User: The target is a YhcH/YjgK/YiaL family protein from Synergistales.

Target sequence: MICGTLGRRRDDGLFLPEPLARALAFLDGDLSALPAGRHALEDEALYAVVAEAETGPFGGGEWESHRRYVDVQCLLEGEEWIGWAPDDGLSPRRDALDEEDCLYYDVPPSPTWIRLLPGRYAVFFPDDLHCPLRTASTPSPIRKIVVKIALSLFRGED

Starting minibinder: MKRYTEAEKREIARQLKRDHLKKMGKTYDELEAKYGPGSPEAMRAFVRAFQAGWREVVRQIRALR

Predicted starting complex, target first:
Amino acid sequence: MICGTLGRRRDDGLFLPEPLARALAFLDGDLSALPAGRHALEDEALYAVVAEAETGPFGGGEWESHRRYVDVQCLLEGEEWIGWAPDDGLSPRRDALDEEDCLYYDVPPSPTWIRLLPGRYAVFFPDDLHCPLRTASTPSPIRKIVVKIALSLFRGED
Amino acid sequence: MKRYTEAEKREIARQLKRDHLKKMGKTYDELEAKYGPGSPEAMRAFVRAFQAGWREVVRQIRALR
Repeated sequence: MICGTLGRRRDDGLFLPEPLARALAFLDGDLSALPAGRHALEDEALYAVVAEAETGPFGGGEWESHRRYVDVQCLLEGEEWIGWAPDDGLSPRRDALDEEDCLYYDVPPSPTWIRLLPGRYAVFFPDDLHCPLRTASTPSPIRKIVVKIALSLFRGED
Repeated sequence: MKRYTEAEKREIARQLKRDHLKKMGKTYDELEAKYGPGSPEAMRAFVRAFQAGWREVVRQIRALR
């Protein structure tokens, strides 16, 4: 798992894997006019989903991971807490890989909580369990963007 | 001590990143052969190997002077 702030410096991408640097370069652009829904950047290999959602209290929500994609989750409006835990060989409770590229889990032990505000991002790899859309306060609307990076881009393809 | 221009540092960094991706392609093939295609074990091992190799790439970039 990686946390950061969308960079205003040209050097922010120097220490990032190339697929991640491309995702963050997209997020540094003007996102104000993007409608909700899916936006292809490089076909199925790199795309963004703009979503409007409502946060819920801690103890709710679903713990999930993905196998085919790395998530870059960035908040555009509002505040969101996301739970995180490493996958140390946990068995999924429900398998939706074919339908959604998603595995669902019971609450993992000793989770870490990450606070997102506009301009902050979190990166979840396939071994990063996460529980999005949480709040320590009153349930509130948010607008977020998730860049999906195919795990195949993290391999050296000829 | 060698001194590199900023342009040279960026080019060396690009090459280090490309070399890491090439190694990850070979690693992915080996892990799929060991655990079977699409297995959760291969996936977790791949992500761990990627991150370990990436820490080394960052160390090498930071050492450029």

Expert: Every structure and binding outcome here is a computed prediction, and nothing has been measured.

User: In the binder's first helix, K17 hydrogen-bonds to the backbone of target G13, L14 and L16. What does K17Q do?

Expert: Predicted binding is reduced, so the starting design stays. Glutamine keeps only the bond to target L14. Lysine's long reach and positive charge probably suit the backbone carbonyls of this loop better.

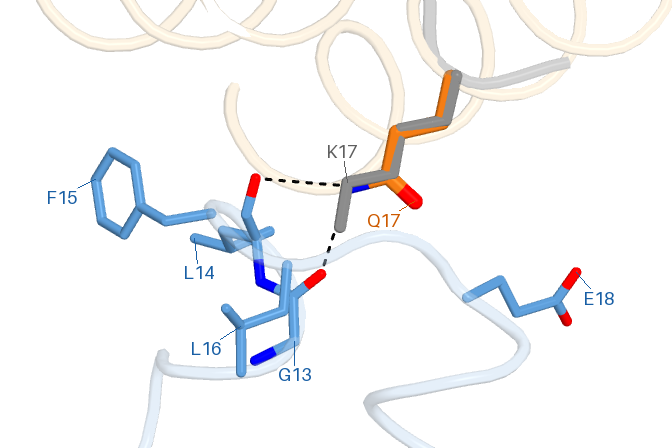
K17Q beside target G13, L14, F15 and L16, with the old side chain gray, the new one orange and target residues blue. Throughout, dashed lines are the polar contacts of just the one model drawn; a bond that most other predictions lack is treated as absent in the text.

User: In binder helix 2, V58 rests against target F15, and I61 against L14 and F15. How does V58L+I61V fare?

Expert: It ranks worse. Binder L58 still meets target F15, but V61 only grazes L14 and F15. Shortening residue 61 may loosen this hydrophobic patch, although neither mutation is tested alone.

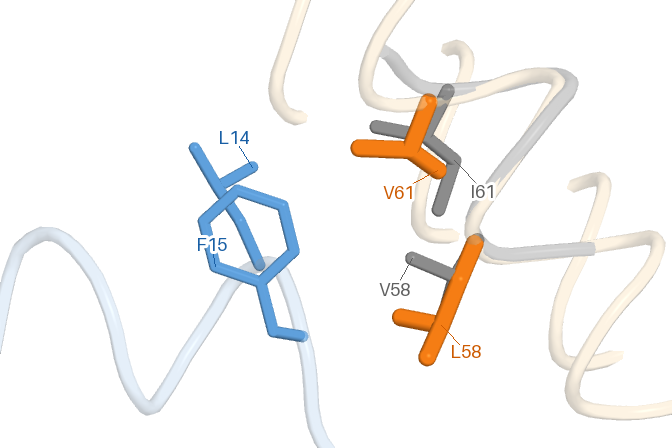
V58L+I61V with target L14 and F15.

User: What about A13L+F46L? Binder A13, in helix 1, brushes target L14, while F46, in helix 2, lies against target L151, F154 and R155.

Expert: This variant is predicted to be severely damaging. The binder can no longer be placed reliably, so there are no new contacts to interpret. Crowding at position 13 or loss of the aromatic ring at 46 could be responsible.

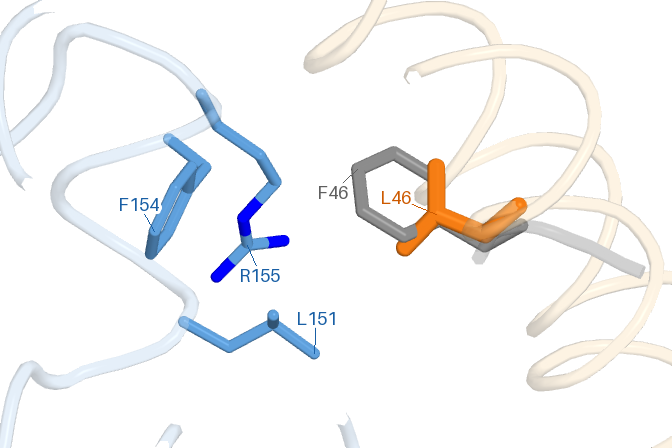
F46L with target L151, F154 and R155.

User: M24, in binder helix 1, leans on target R155. What happens with M24K?

Expert: The modelled interface deteriorates sharply, leaving no dependable binding arrangement. A plausible cause is that lysine replaces a neutral, nonpolar neighbor of the arginine with a repelling positive charge.

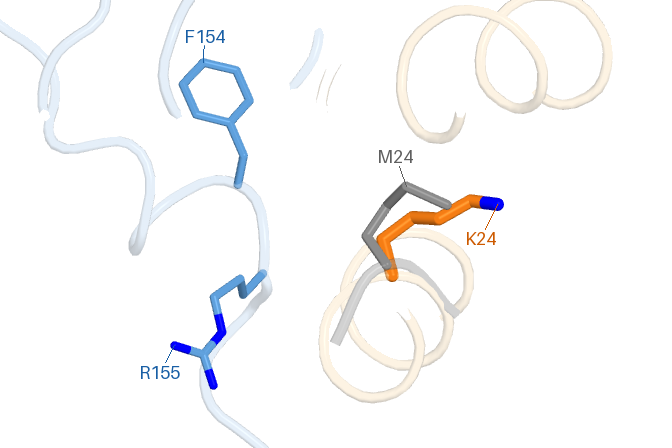
M24K with target F154 and R155.

User: And M24F+M43W? That changes the same neighbor of target R155, along with binder M43 in helix 2, which contacts target P126 and L151.

Expert: It ranks far worse than the start, again with the binder's placement uncertain. One or both rigid rings may not fit where flexible methionine does, but their effects cannot be separated.

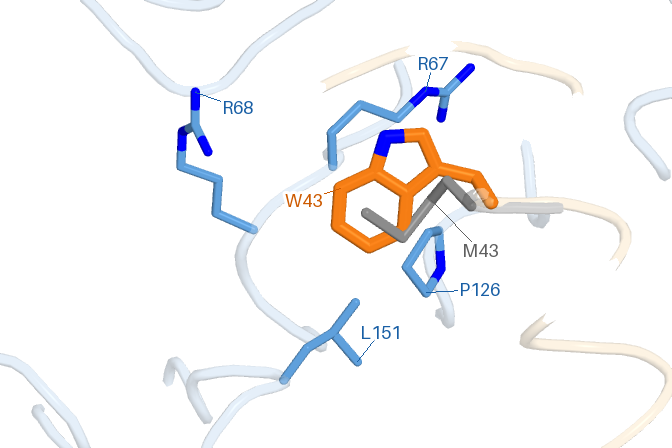
M43W with target R67, R68, P126 and L151.

User: P40, early in binder helix 2, makes only faint contact with target R67. What does P40D give?

Expert: The variant is predicted to bind more tightly and becomes the best design so far. Binder D40 forms a salt bridge with target R67, while the backbone of binder G38 loses its hydrogen bond to that arginine. A polar side chain probably suits this charged setting better than proline.

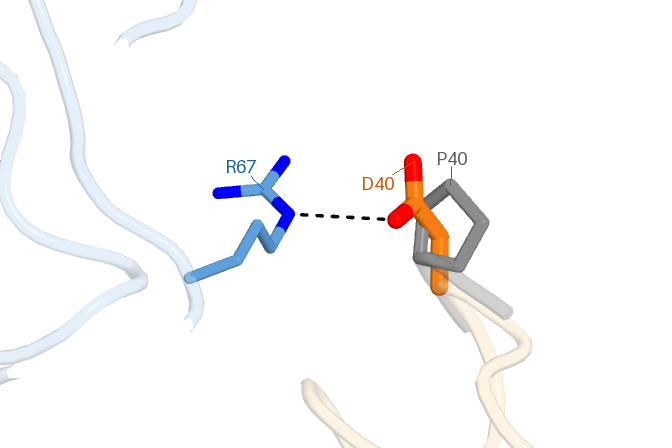
P40D with target R67.

User: With binder D40 now paired to target R67, does lengthening it through D40E matter?

Expert: Predicted binding is essentially unchanged, and D40 stays. Glutamate preserves the salt bridge and also lies along target R67, suggesting room for either length.

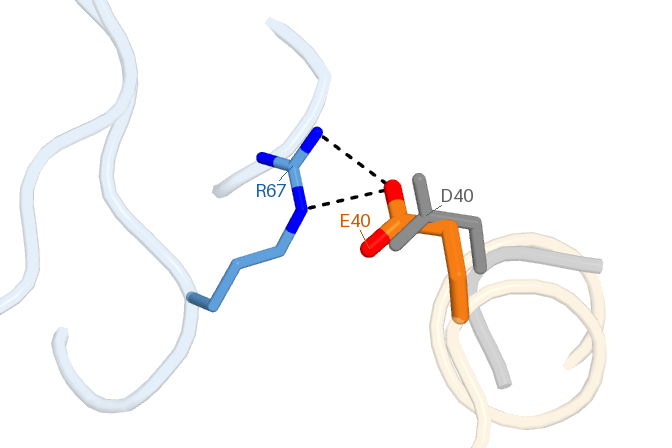
D40E with target R67.

User: Back in binder helix 1, L21 touches target F154. How does L21W compare?

Expert: The modelled interface improves, and W21 is carried forward with D40. Tryptophan spreads over target F154, R155 and G156 and hydrogen-bonds to the backbone of L153 and R155, while its own backbone bonds to that of G156. A broad ring bearing a hydrogen-bond donor seems well matched to the end of this target helix.

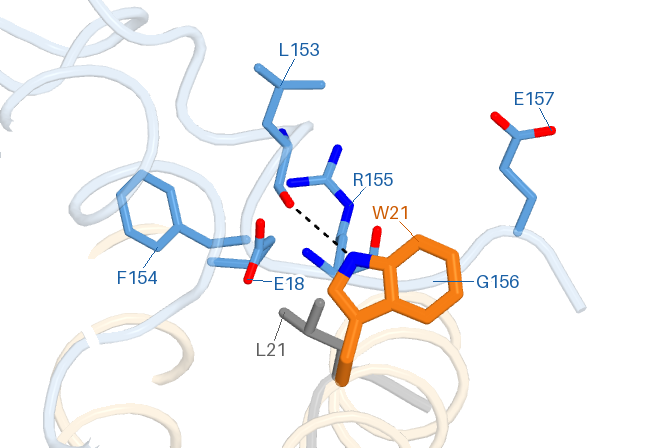
L21W with target L153, F154, R155 and G156.

User: What if D40V replaces the binder's salt-bridge partner for target R67?

Expert: Predicted binding is greatly reduced, and no trustworthy docking emerges. Valine offers the arginine no polar group, and its branching near the backbone may disturb the start of the helix, but both explanations are tentative.

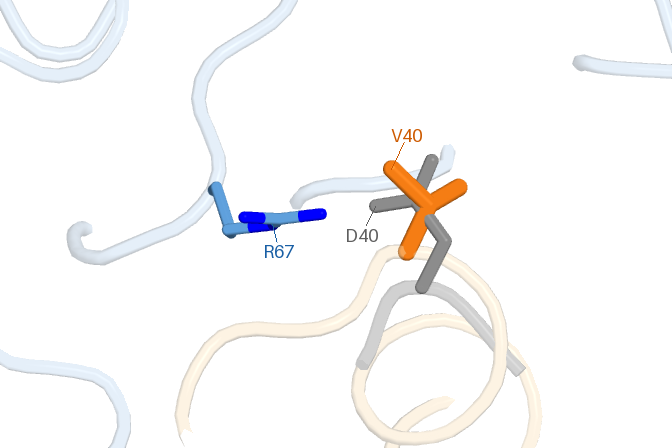
D40V with target R67.

User: Binder K22 and K26, in helix 1, have no lasting contact with the target. What comes of K22A+K26A?

Expert: It ranks worse than the best design so far. The alanines make no consistent target contact either, so the contacts do not explain the decline.

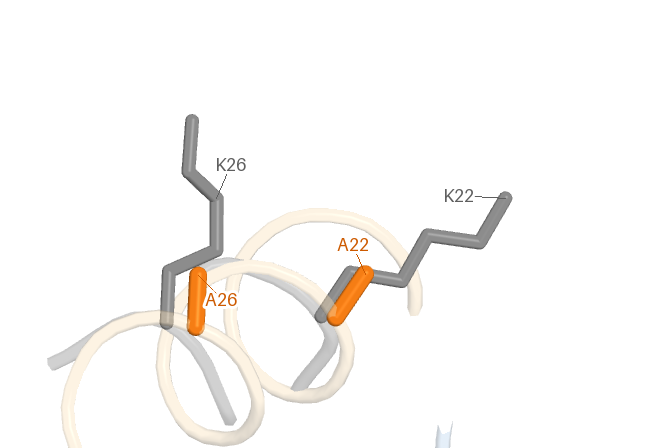
K22A+K26A on the binder, with no target residue near enough to be drawn.

User: How about D40Q, at the binder position that pairs with target R67?

Expert: It is predicted to be tolerated, with no clear gain, so D40 remains. Glutamine only skims target R67, D87, L103 and Y105, and binder R44 gains a hydrogen bond to the backbone of target L90. The salt bridge thus looks dispensable. Given the valine result, polarity may matter more here than charge.

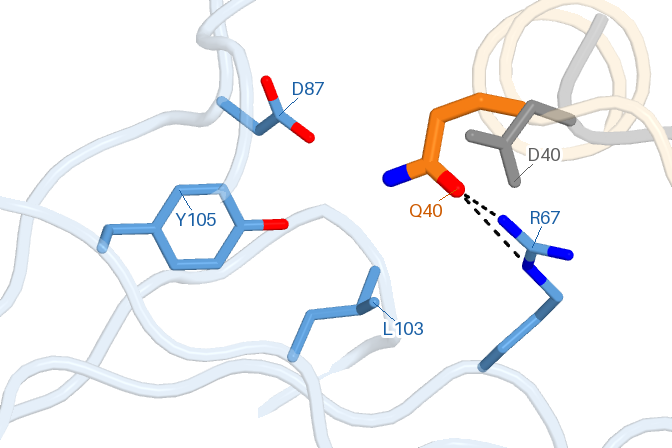
D40Q with target R67, D87, L103 and Y105.

User: Binder G38, in the loop between the helices, now grazes target R67, and V47, in helix 2, touches target P126. What does G38D+V47W do?

Expert: The pair is predicted to be advantageous, and both mutations join the best design so far. Binder W47 nestles among target V70, F125, P126, L151 and F154 and hydrogen-bonds to the backbone of R67, whereas binder D38 hardly reaches target R68. Fuller coverage of this hydrophobic surface is the likelier explanation, though no variant isolates either mutation.

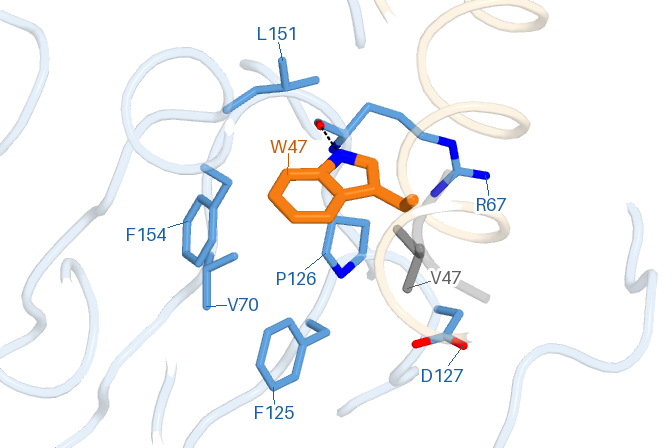
V47W with target R67, V70, F125, P126, L151 and F154.

User: Further along binder helix 2, W54 sits against target L16 and P17. What is the effect of W54Y?

Expert: The variant ranks about the same, so W54 is kept. Tyrosine retains those contacts, adds target F15 and hydrogen-bonds to the backbone of F15 and L16. Binder Q51 loses touch with target F125, which may offset the additions.

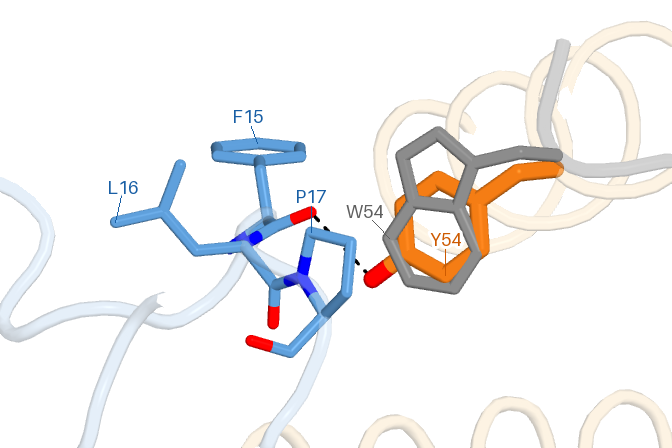
W54Y with target F15, L16 and P17.

User: Y28H+W54Y combines that swap with one in binder helix 1, where Y28 contacts target L151 and R155. How does it do?

Expert: Predicted binding is about unchanged, and neither mutation is adopted. Binder H28 gives up target L151 but stays against R155 and hydrogen-bonds to it, while binder Y54 behaves as before. A smaller ring appears sufficient at both positions.

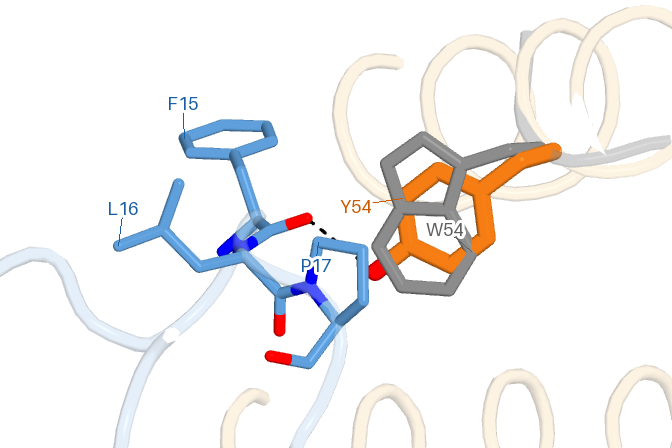
W54Y, from Y28H+W54Y, with target F15, L16 and P17.

User: Binder M43 now touches target R67, R68 and L151. What about M43L?

Expert: The modelled interface holds roughly steady, and M43 stays. Leucine keeps only the contact with target R67, which suggests that methionine's other contacts contribute little.

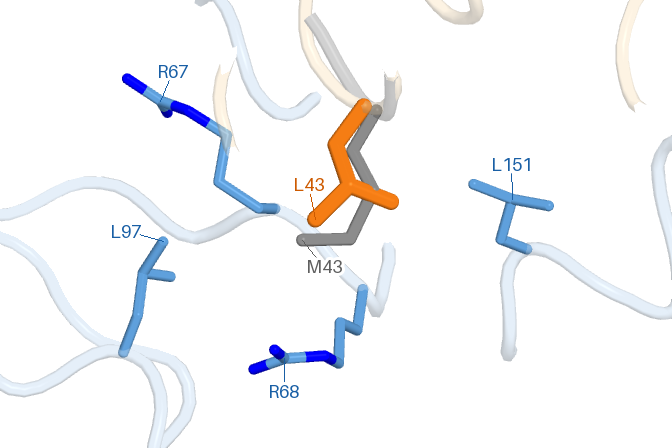
M43L with target R67, R68, L97 and L151.

User: Binder Y28 and M43 both touch target L151. What happens when Y28H+M43L changes them together?

Expert: This is also predicted to be tolerated, without displacing the best design so far. Binder H28 hydrogen-bonds to target R155, and binder L43 meets target R67 and R68. Neither holds on to target L151, perhaps at little cost because binder F46 and W47 also cover it.

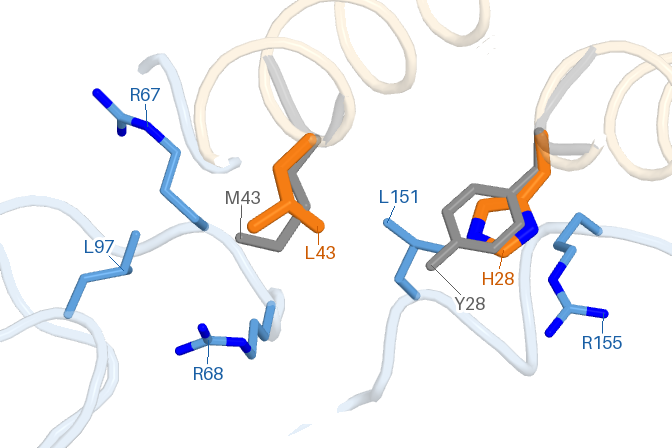
Y28H+M43L with target R67, R68, L151 and R155.

User: Next to M43 in binder helix 2, R44 forms a salt bridge with target D87 but sits against the like-charged target R67. How does M43E+R44D fare?

Expert: It is predicted to bind more weakly. Binder D44 forms a salt bridge with target R67 instead of D87, and binder E43 keeps only target L151. The new pairing may not repay the lost one, or a carboxylate may sit poorly against leucine.

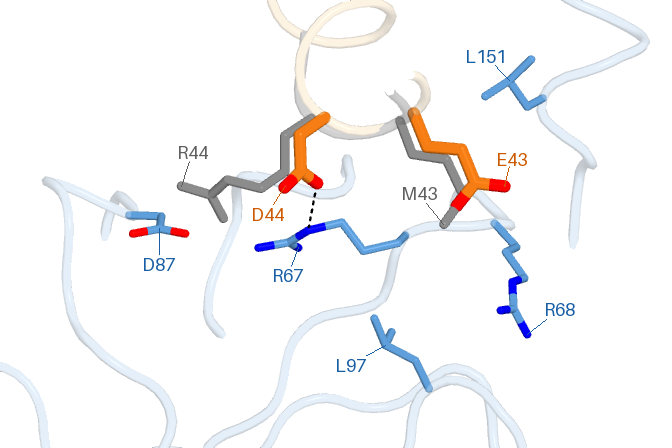
M43E+R44D with target R67, R68, D87 and L151.

User: Binder W21 covers target F154, R155 and G156 and hydrogen-bonds to the backbone there. What does W21M do?

Expert: The modelled interface deteriorates, so W21 stays. Methionine touches target P19, F154 and G156 but makes none of those hydrogen bonds. Like the original leucine, it lacks the broad ring and donor that probably favor tryptophan.

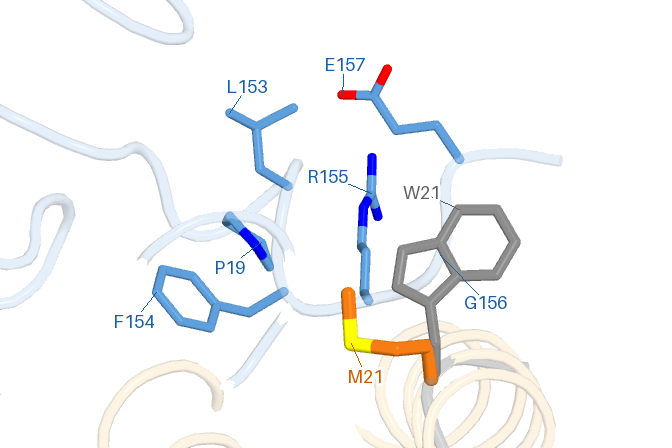
W21M with target P19, L153, F154, R155 and G156.

User: Which design comes out best overall?

Expert: The one carrying L21W+G38D+P40D+V47W. It ranks far better than the start, and its interface is predicted with confidence.

Final sequence: MKRYTEAEKREIARQLKRDHWKKMGKTYDELEAKYGPDSDEAMRAFWRAFQAGWREVVRQIRALR

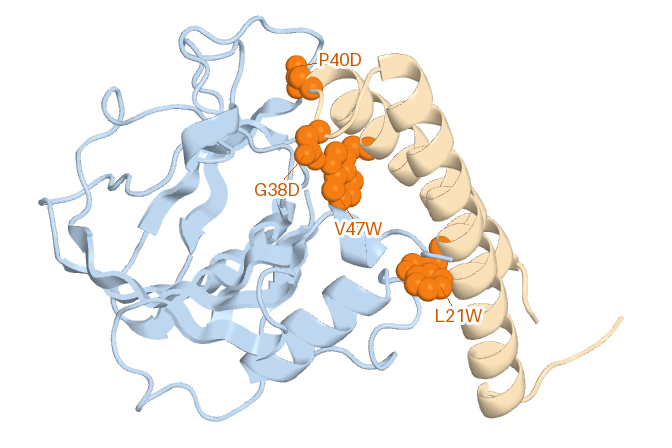
The final complex, with the target pale blue, the binder pale orange and the side chains of L21W+G38D+P40D+V47W as orange spheres.

User: What does this target want from a binder?

Expert: The predictions favor large aromatics that combine hydrophobic contact with hydrogen bonds to the target backbone. Binder W21 does this around target F154 and R155. Binder W47 does so at the patch spanning target R67, V70, F125 and L151, although its benefit is seen only together with G38D.

They also favor lysine at binder position 17, facing the target's G13 to L16 loop, and a polar residue at binder position 40, beside target R67, where aspartate, glutamate and glutamine all serve. The binder has some latitude for tyrosine at 54, leucine at 43 and histidine at 28.

The single mutations to avoid are K17Q, W21M and especially M24K and D40V. Paired mutations suggest, less directly, keeping the binder's aromatic F46, basic R44 and hydrophobic I61, avoiding bulky rings at 24 and 43 or an acidic pair at 43 and 44, and retaining K22 and K26 even though they make no consistent target contact.